# Fitting a minibinder to NusG

The binder covers a stretch of the bacterial transcription factor NusG where greasy loop residues and exposed backbone lie beside a charged helix.

Target sequence: MTEKKHEWFTVQTYSGYENKVKANLDQRIASMGMENKIFRVLVPTEERVVVKDGKSRRISHKLFPSYVLVEMIMDEQSWYVVRHTPGVTGFIGAGNHPLPITDSEIDEILVKIGEKEAAPAPKVEIDCEIGDRVRVASGPLAGMEGPVTEISPGKGKVKFSASVFGHDTEIEVDYAELEKL

Starting binder, 71 residues: RPRLSRERRRELRAAFREGARAGLRAFIRIYLQLVDEDEEAADEAQELFAELMALYQRGPEEFIRELREQQ

Backbone model:
């Protein structure tokens, strides 16, 4: 897009009100003529397969309970329309300054819920081995470190084990974000 | 005189917002990896994120006011 910033924002709702907020906000966008500023209201939902007694069953799961994502041009008018939609408790932000989600983060969400295909992985030559200690040198997870547990050359990604809130968890990052210790 | 105080305030507000932005980005990346693998850790991450963002929303004006009082 070569146009002005359409940004995605995180809007908090009462738990369980996510779909009601979407319906209410969609109606307000139409009735208040806000289609040129508020473009999409998304309740991210993915299907999960649950196996019981050898049978698969598909269930629908909200990815972010209590949150709704809104693609909009932020100004006082668009903020007011969203903020005063019944069920909305506020925008996620710093003070009275709403924080946008980056294009890369919204793309990850859209891929996870099946609305977008993952971009082809760039060909990257990975020169670490399982067991090597690595540290995230850049990006939002910078500073995390641990031993490599899996290498995915076709994806250009590496998994390493790190402690997250007291749990040993495999963390996947792009190899370009890692440095070998 | 007062110019350094205003410029310092703007710098601190910008840093405060950038910290919140970094926290939001980190939460999304971590949460999306946890939600399929460790639901308990994912729930904990979401609770900690909510607490962090509540602190940021009370935010920079109170922090800047405290700094002005330090002389």
């Amino acid at each position: 897009m070569t146009e002005k910033k359409h940004e995605w924002f995180t809007v908090q709702t009462y738990s369980g009100y996510e779909n009601k907020v979407k319906a209410n906000l969609d109606q307000r966008i139409a009735s208040m003529g806000m289609e040129n500023k508020i473009f999409r209201v998304l309740v991210p939902t993915e299907e999960r397969v649950v196996v019981k007694d050898g049978k698969s069953r598909r269930i629908s799961h909200k990815l972010f309970p209590s949150y709704v994502l809104v693609e909009m041009i932020m100004d006082e008018q668009s903020w007011y329309v969203v903020r005063h939609t019944p069920g909305v408790t506020g925008f996620i932000g710093a003070g009275n300054h709403p924080l946008p989600i980056t294009d890369s983060e919204i793309d990850e969400i859209l891929v996870k819920i099946g609305e977008k295909e993952a971009a082809p992985a760039p060909k990257v030559e990975i020169d670490c081995e399982i067991g090597d200690r690595v540290r995230v040198a850049s990006g939002p997870l910078a500073g995390m470190e641990g031993p490599v547990t899996e290498i995915s050359p076709g994806k250009g990604k590496v998994k390493f084990s790190a402690s997250v809130f007291g749990h040993d968890t495999e963390i996947e990052v792009d190899y370009a974000e890692l440095e070998k210790l | 005189r007062p110019r350094l105080s205003r410029e310092r305030r703007r710098e601190l507000r910008a840093a405060f917002r950038e910290g919140a932005r970094a926290g939001l980005r980190a939460f999304i990346r971590i949460y999306l990896q946890l939600v399929d693998e460790d639901e308990e850790a994912a729930d904990e991450a979401q609770e900690l994120f909510a607490e962090l963002m509540a602190l940021y929303q009370r935010g920079p004006e109170e922090f800047i006011r405290e700094l002005r009082e330090q002389q």

All structures and outcomes here are predictions from models, and none has been checked by experiment. Each candidate alters the incumbent, the best binder so far.

## Leu34 to Thr, Val35 to Trp

Can helix 2 take these neighbouring changes?

The candidate is predicted to bind worse. Leu34 originally rests on target Thr169, and Val35 on target Leu63. Shrinking one and enlarging the other may spoil the fit, but the new placement is uncertain.

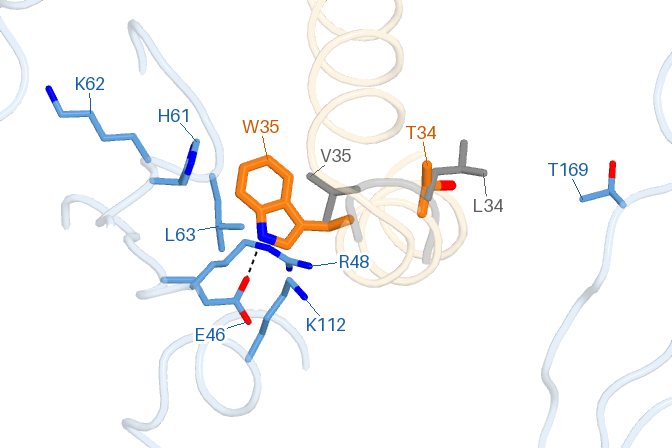
Val35 to Trp and Leu34 to Thr (old gray, new orange) near target Leu63 and Thr169 (blue). Dashes in these pictures mark polar contacts in a single prediction; the description keeps to bonds found in a majority of the models.

## Ala26 to Glu, Arg29 to Leu, Leu48 to Met, Met53 to Arg

What comes of rearranging charge on helices 2 and 3?

A large predicted loss follows, with no reliable structure. Arg29's salt bridge to target Glu177 is forfeited, and charge replaces Met53 against target Ile92 and Gly93. Either could contribute.

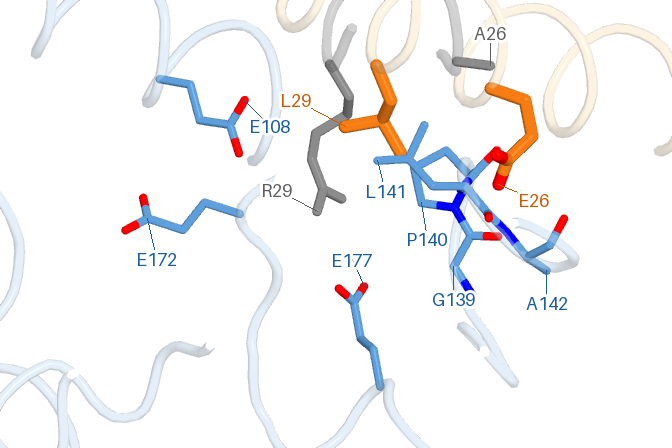
Arg29 to Leu and Ala26 to Glu, overlaid on the incumbent's pose near target Leu141 and Glu177.

## Arg25 to Phe, Ile28 to Lys, Asp36 to Thr

How does this trio on helix 2 fare?

It is expected to reduce affinity sharply. The incumbent's Ile28 lies against target Ile109, and its Asp36 pairs with target Lys112. Both matches plausibly suffer, though the new contacts are unresolved.

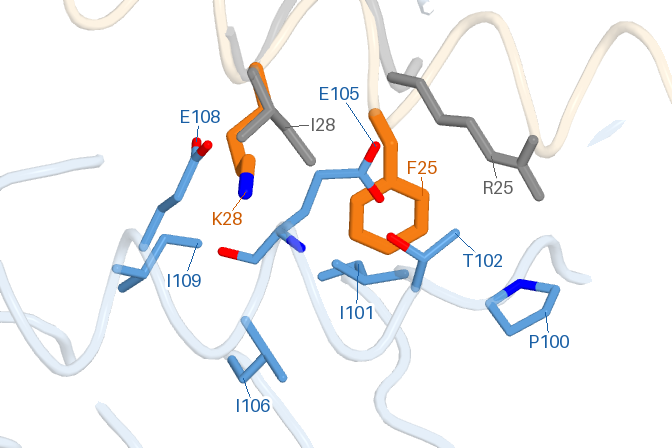
Arg25 to Phe and Ile28 to Lys, overlaid on the incumbent's pose near target Glu105 and Ile109.

## Arg25 to His, Gln57 to Glu

Does more negative charge help?

This candidate is far inferior by the score and cannot be placed with confidence. In the incumbent, Arg25 leans on target Thr102 and Glu105, while Gln57 hydrogen-bonds to target Phe91's backbone. Glutamate cannot donate a side-chain hydrogen bond, which may matter.

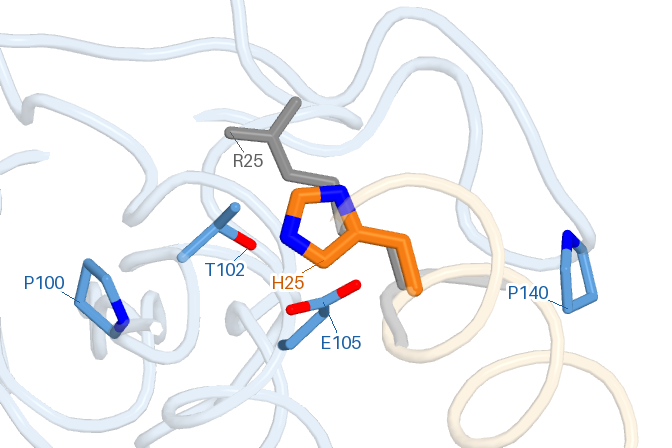
Arg25 to His near target Thr102 and Glu105.

## Arg25 to Ile, Val35 to Trp

What if helix 2 becomes greasier?

A much weaker binder is expected, with no dependable pose. Isoleucine offers no charge to complement target Glu105, and tryptophan may crowd target Leu63.

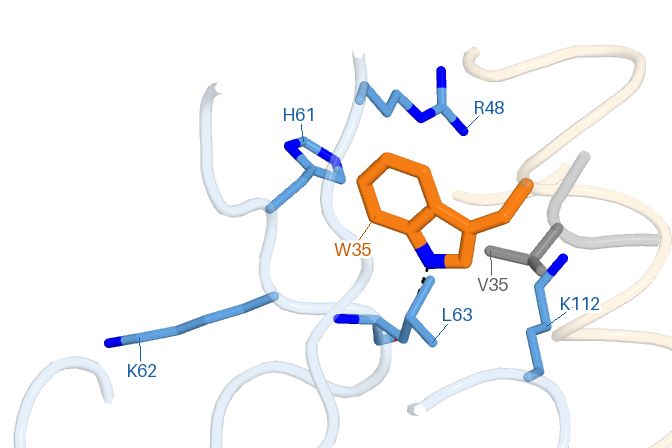
Val35 to Trp near target His61 and Leu63.

## Arg17 to Asp, Arg21 to Glu, Val35 to Asp, Ala41 to Glu

What do acids spread over three helices do?

They bring a predicted loss and leave the docking uncertain. Arg17 originally meets target His97, and Val35 target Leu63, a hydrophobic partner that probably suits aspartate poorly.

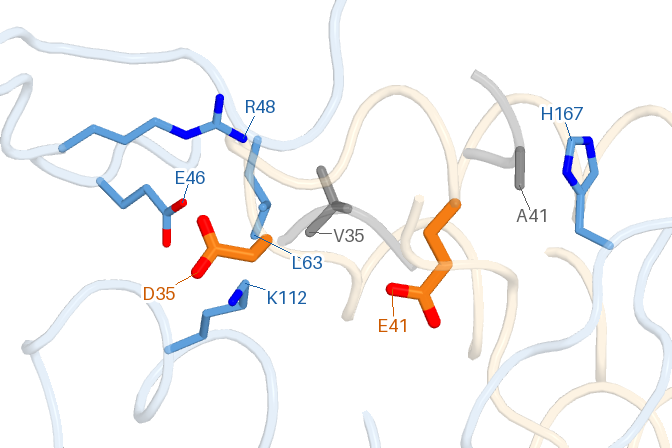
Val35 to Asp and Ala41 to Glu, overlaid on the incumbent's pose near target Leu63 and His167.

## Arg17 to Ser, Gln33 to Trp, Met53 to Asn

How does resizing these side chains turn out?

The candidate is predicted to bind far worse, and its position is unclear. It may miss Gln33's hydrogen bond to target Glu172's backbone, or Met53's nonpolar reach to target Ile92.

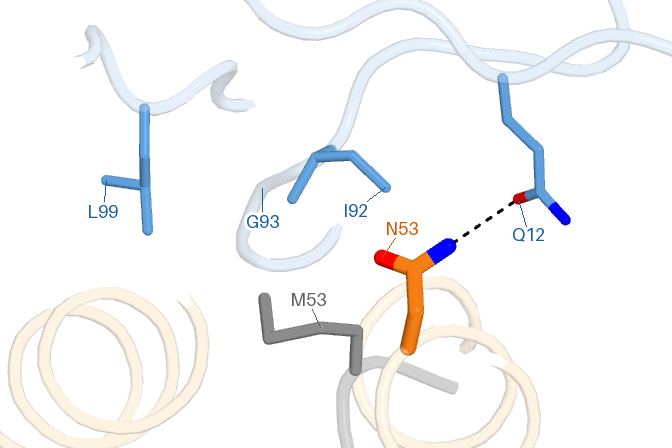
Met53 to Asn near target Ile92 and Gly93.

## Ile28 to Met, Met53 to Leu, Pro60 to Tyr

Are largely hydrophobic swaps tolerated?

The predicted loss is large, and no trustworthy complex emerges. Shape may matter where Ile28 meets target Ile109 and Met53 meets target Ile92. Pro60 has no steady target contact, but replacing it could disturb helix 4.

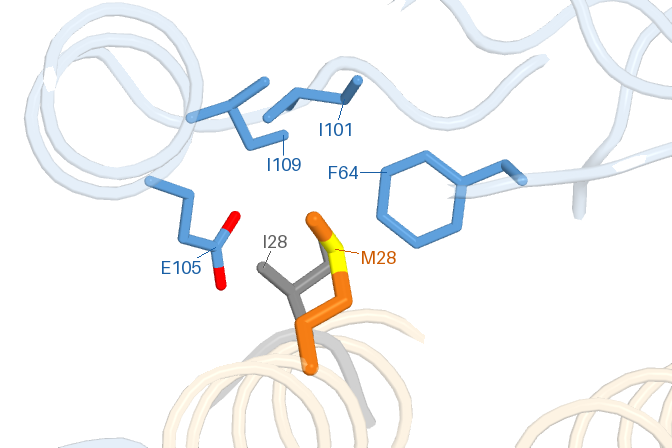
Ile28 to Met near target Phe64 and Ile109.

## Leu32 to Phe, Tyr56 to Gly

What if helix 2 gains a ring and helix 3 loses one?

Affinity is expected to fall steeply, with no settled pose, so the starting design remains the incumbent. Leu32 nestles among target Leu63, Phe64, Glu108 and Lys112, where phenylalanine may not fit. Glycine could loosen the helix holding Tyr56's backbone hydrogen bond to target Gly95.

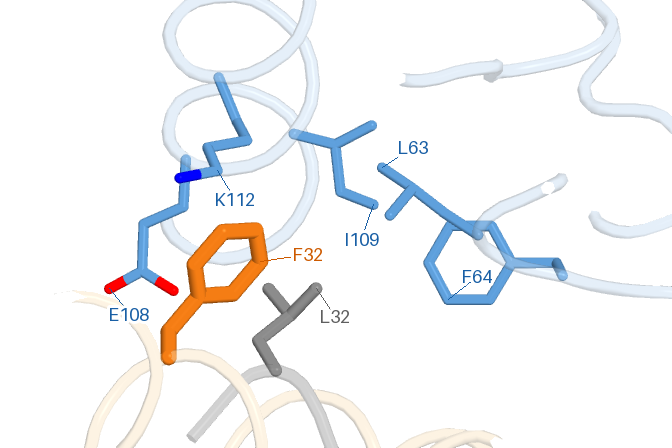
Leu32 to Phe near target Phe64 and Lys112.

## Arg21 to Lys, Ala50 to Glu

What follows from exchanging one base and adding an acid?

The candidate is predicted to bind better and becomes the incumbent. On helix 3, Ala50 only grazes target Tyr67, whereas the longer Glu50 lies against it and forms a hydrogen bond. Lys21 settles onto target Leu99, and binder Arg29 gains a salt bridge to target Glu105. Either change could be responsible.

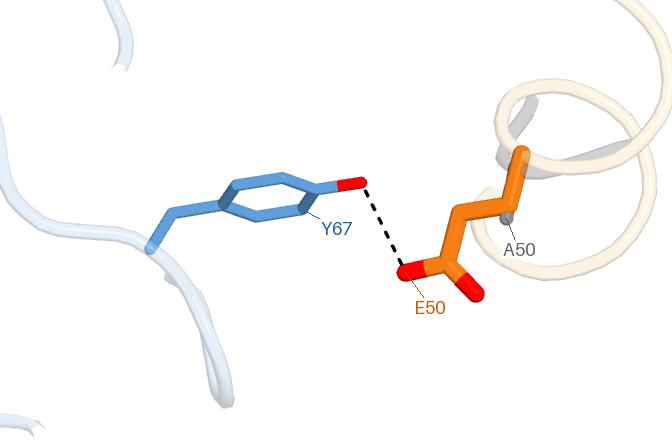
Ala50 to Glu beside target Tyr67.

## Ala45 to Thr, Gln46 to Phe

Is there room for more bulk on helix 3?

The pair is expected to enhance affinity and is carried forward. Thr45, like alanine, touches target Phe165. Phe46 trades a hydrogen bond to target Pro65's backbone for packing across target Phe64, Pro65 and Tyr67, plausible partners for a ring. Elsewhere, binder Glu37 gains a salt bridge to target Lys159, while some other contacts lapse.

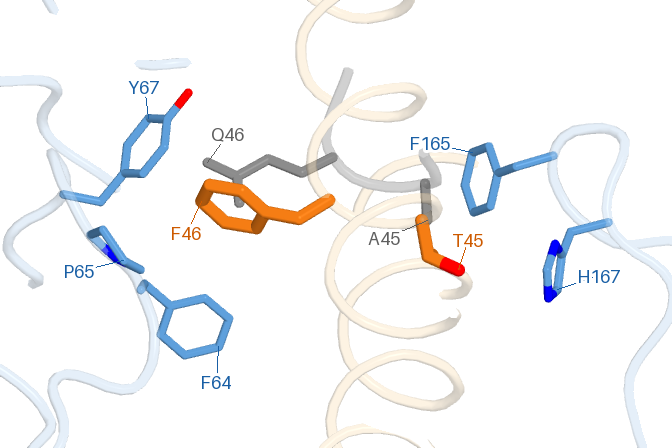
Gln46 to Phe and Ala45 to Thr near target Phe64, Tyr67 and Phe165.

## Phe46 to Gln, Leu52 to Phe

What if the ring moves along helix 3?

This is inferior by the score, and the incumbent stays. Gln46 recovers its hydrogen bond but gives up the ring's packing, while Phe52 merely keeps leucine's partner, target Phe165. Binder Glu37's salt bridge also disappears, which may add to the cost.

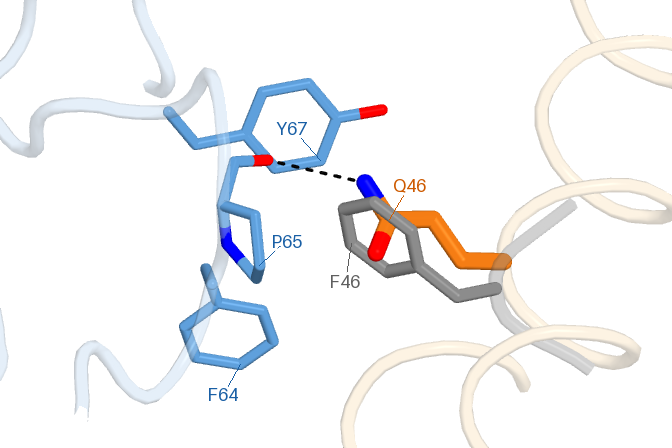
Phe46 to Gln near target Phe64, Pro65 and Tyr67.

## Tyr31 to Gln, Phe46 to Gln, Gln57 to Asn, Gly59 to Asn

How do amides fare at all these positions?

A stronger binder is expected, and it takes over as incumbent in a shifted pose. Gln31 preserves tyrosine's hydrogen bond to target Leu63's backbone. Gln46 bonds to target Pro65's backbone and touches target Tyr67. Asn57 exchanges the backbone of target Phe91 for that of target Gly93 and Gly95, while Asn59, in a loop, has no steady partner. Amides appear to suit exposed backbone, though Phe46 to Gln has now accompanied both outcomes.

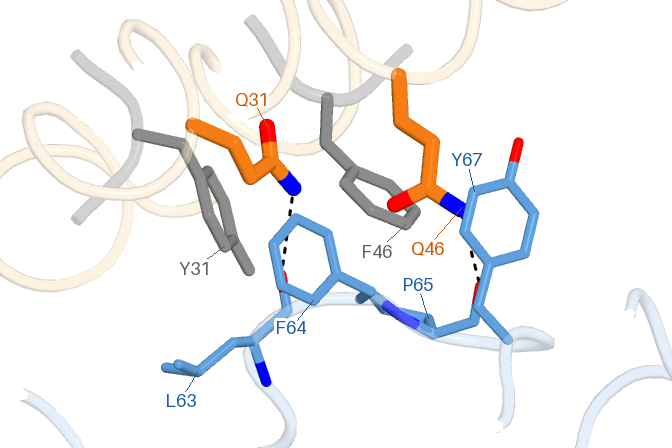
Phe46 to Gln and Tyr31 to Gln near target Leu63, Pro65 and Tyr67.

## Gln33 to Asp, Asn57 to His

Can an acid and a ring replace two amides?

The result is a predicted loss. Binder position 33 has no steady contact either way, and His57 keeps asparagine's backbone hydrogen bonds while adding one to target Ala94. The contacts do not explain this outcome.

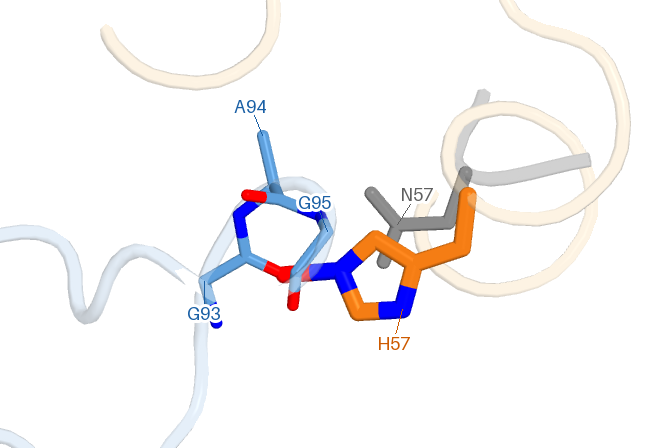
Asn57 to His near target Gly93, Ala94 and Gly95.

## Arg25 to Tyr, Phe27 to Leu, Leu32 to Phe, Asp43 to Leu

What comes of shuffling rings and removing charges?

The candidate is predicted to bind much worse and lacks a credible pose. Arg25's salt bridge to target Glu105 cannot survive, and the fit of binder Phe27 and Leu32 around target Phe64 may be upset.

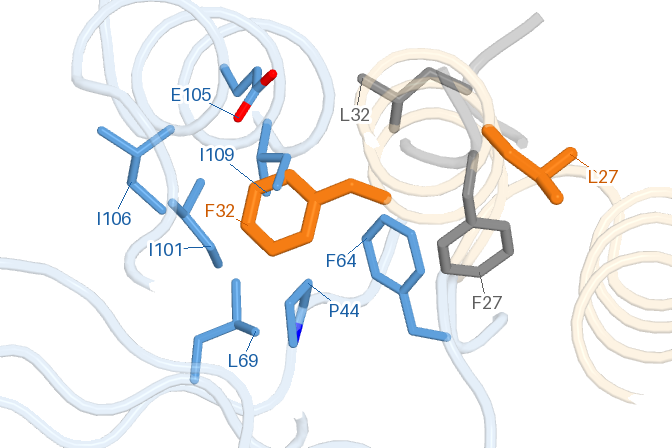
Leu32 to Phe and Phe27 to Leu, overlaid on the incumbent's pose near target Phe64 and Ile109.

## Glu7 to Ala, Arg10 to Leu, Leu55 to Arg

What if helix 1 sheds charges while helix 3 gains one?

This candidate is superior by the score and is kept. None of these positions previously has a steady partner. Now Ala7 meets target Ile171, and Leu10 meets target Leu141 and Met144, suggesting that a nonpolar face lets helix 1 cover this greasy patch. Arg55 makes no lasting contact.

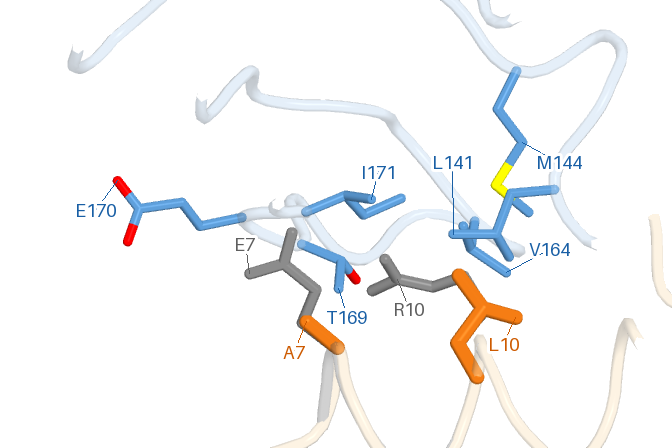
Arg10 to Leu and Glu7 to Ala near target Leu141, Met144 and Ile171, with the old binder overlaid on the new pose.

## What NusG wants from a binder

That last candidate is the best overall and is predicted to bind far better than the start. It carries Ala7, Leu10, Lys21, Gln31, Thr45, Glu50, Arg55, Asn57 and Asn59.

Final sequence: RPRLSRARRLELRAAFREGAKAGLRAFIRIQLQLVDEDEEAADETQELFEELMARYNRNPEEFIRELREQQ

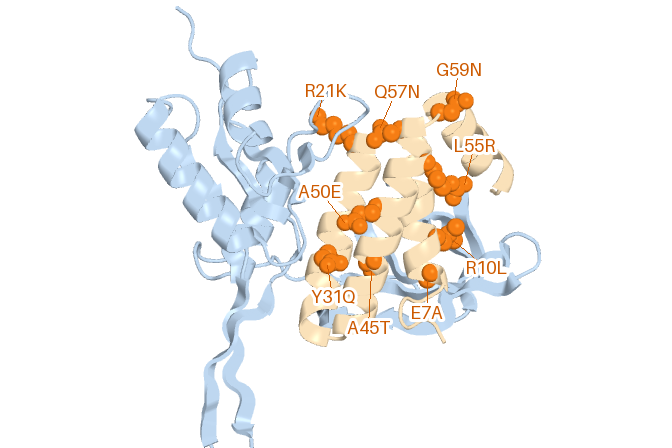
The final complex, target pale blue and binder pale orange, with changed side chains as orange spheres.

The predictions favor a hydrophobic centre, with binder Phe27, Ile28 and Leu32 around target Phe64, and nonpolar residues at binder positions 7 and 10 for the second patch. Around these, they favor amides at binder positions 31, 46 and 57 for exposed backbone, Glu50 for target Tyr67, and Asp36 for target Arg48 and Lys112.

They argue against replacing binder Arg25, Ile28 or Met53, enlarging Leu32, or putting bulk or an acid at position 35. Every candidate combines changes, so these preferences remain inferences.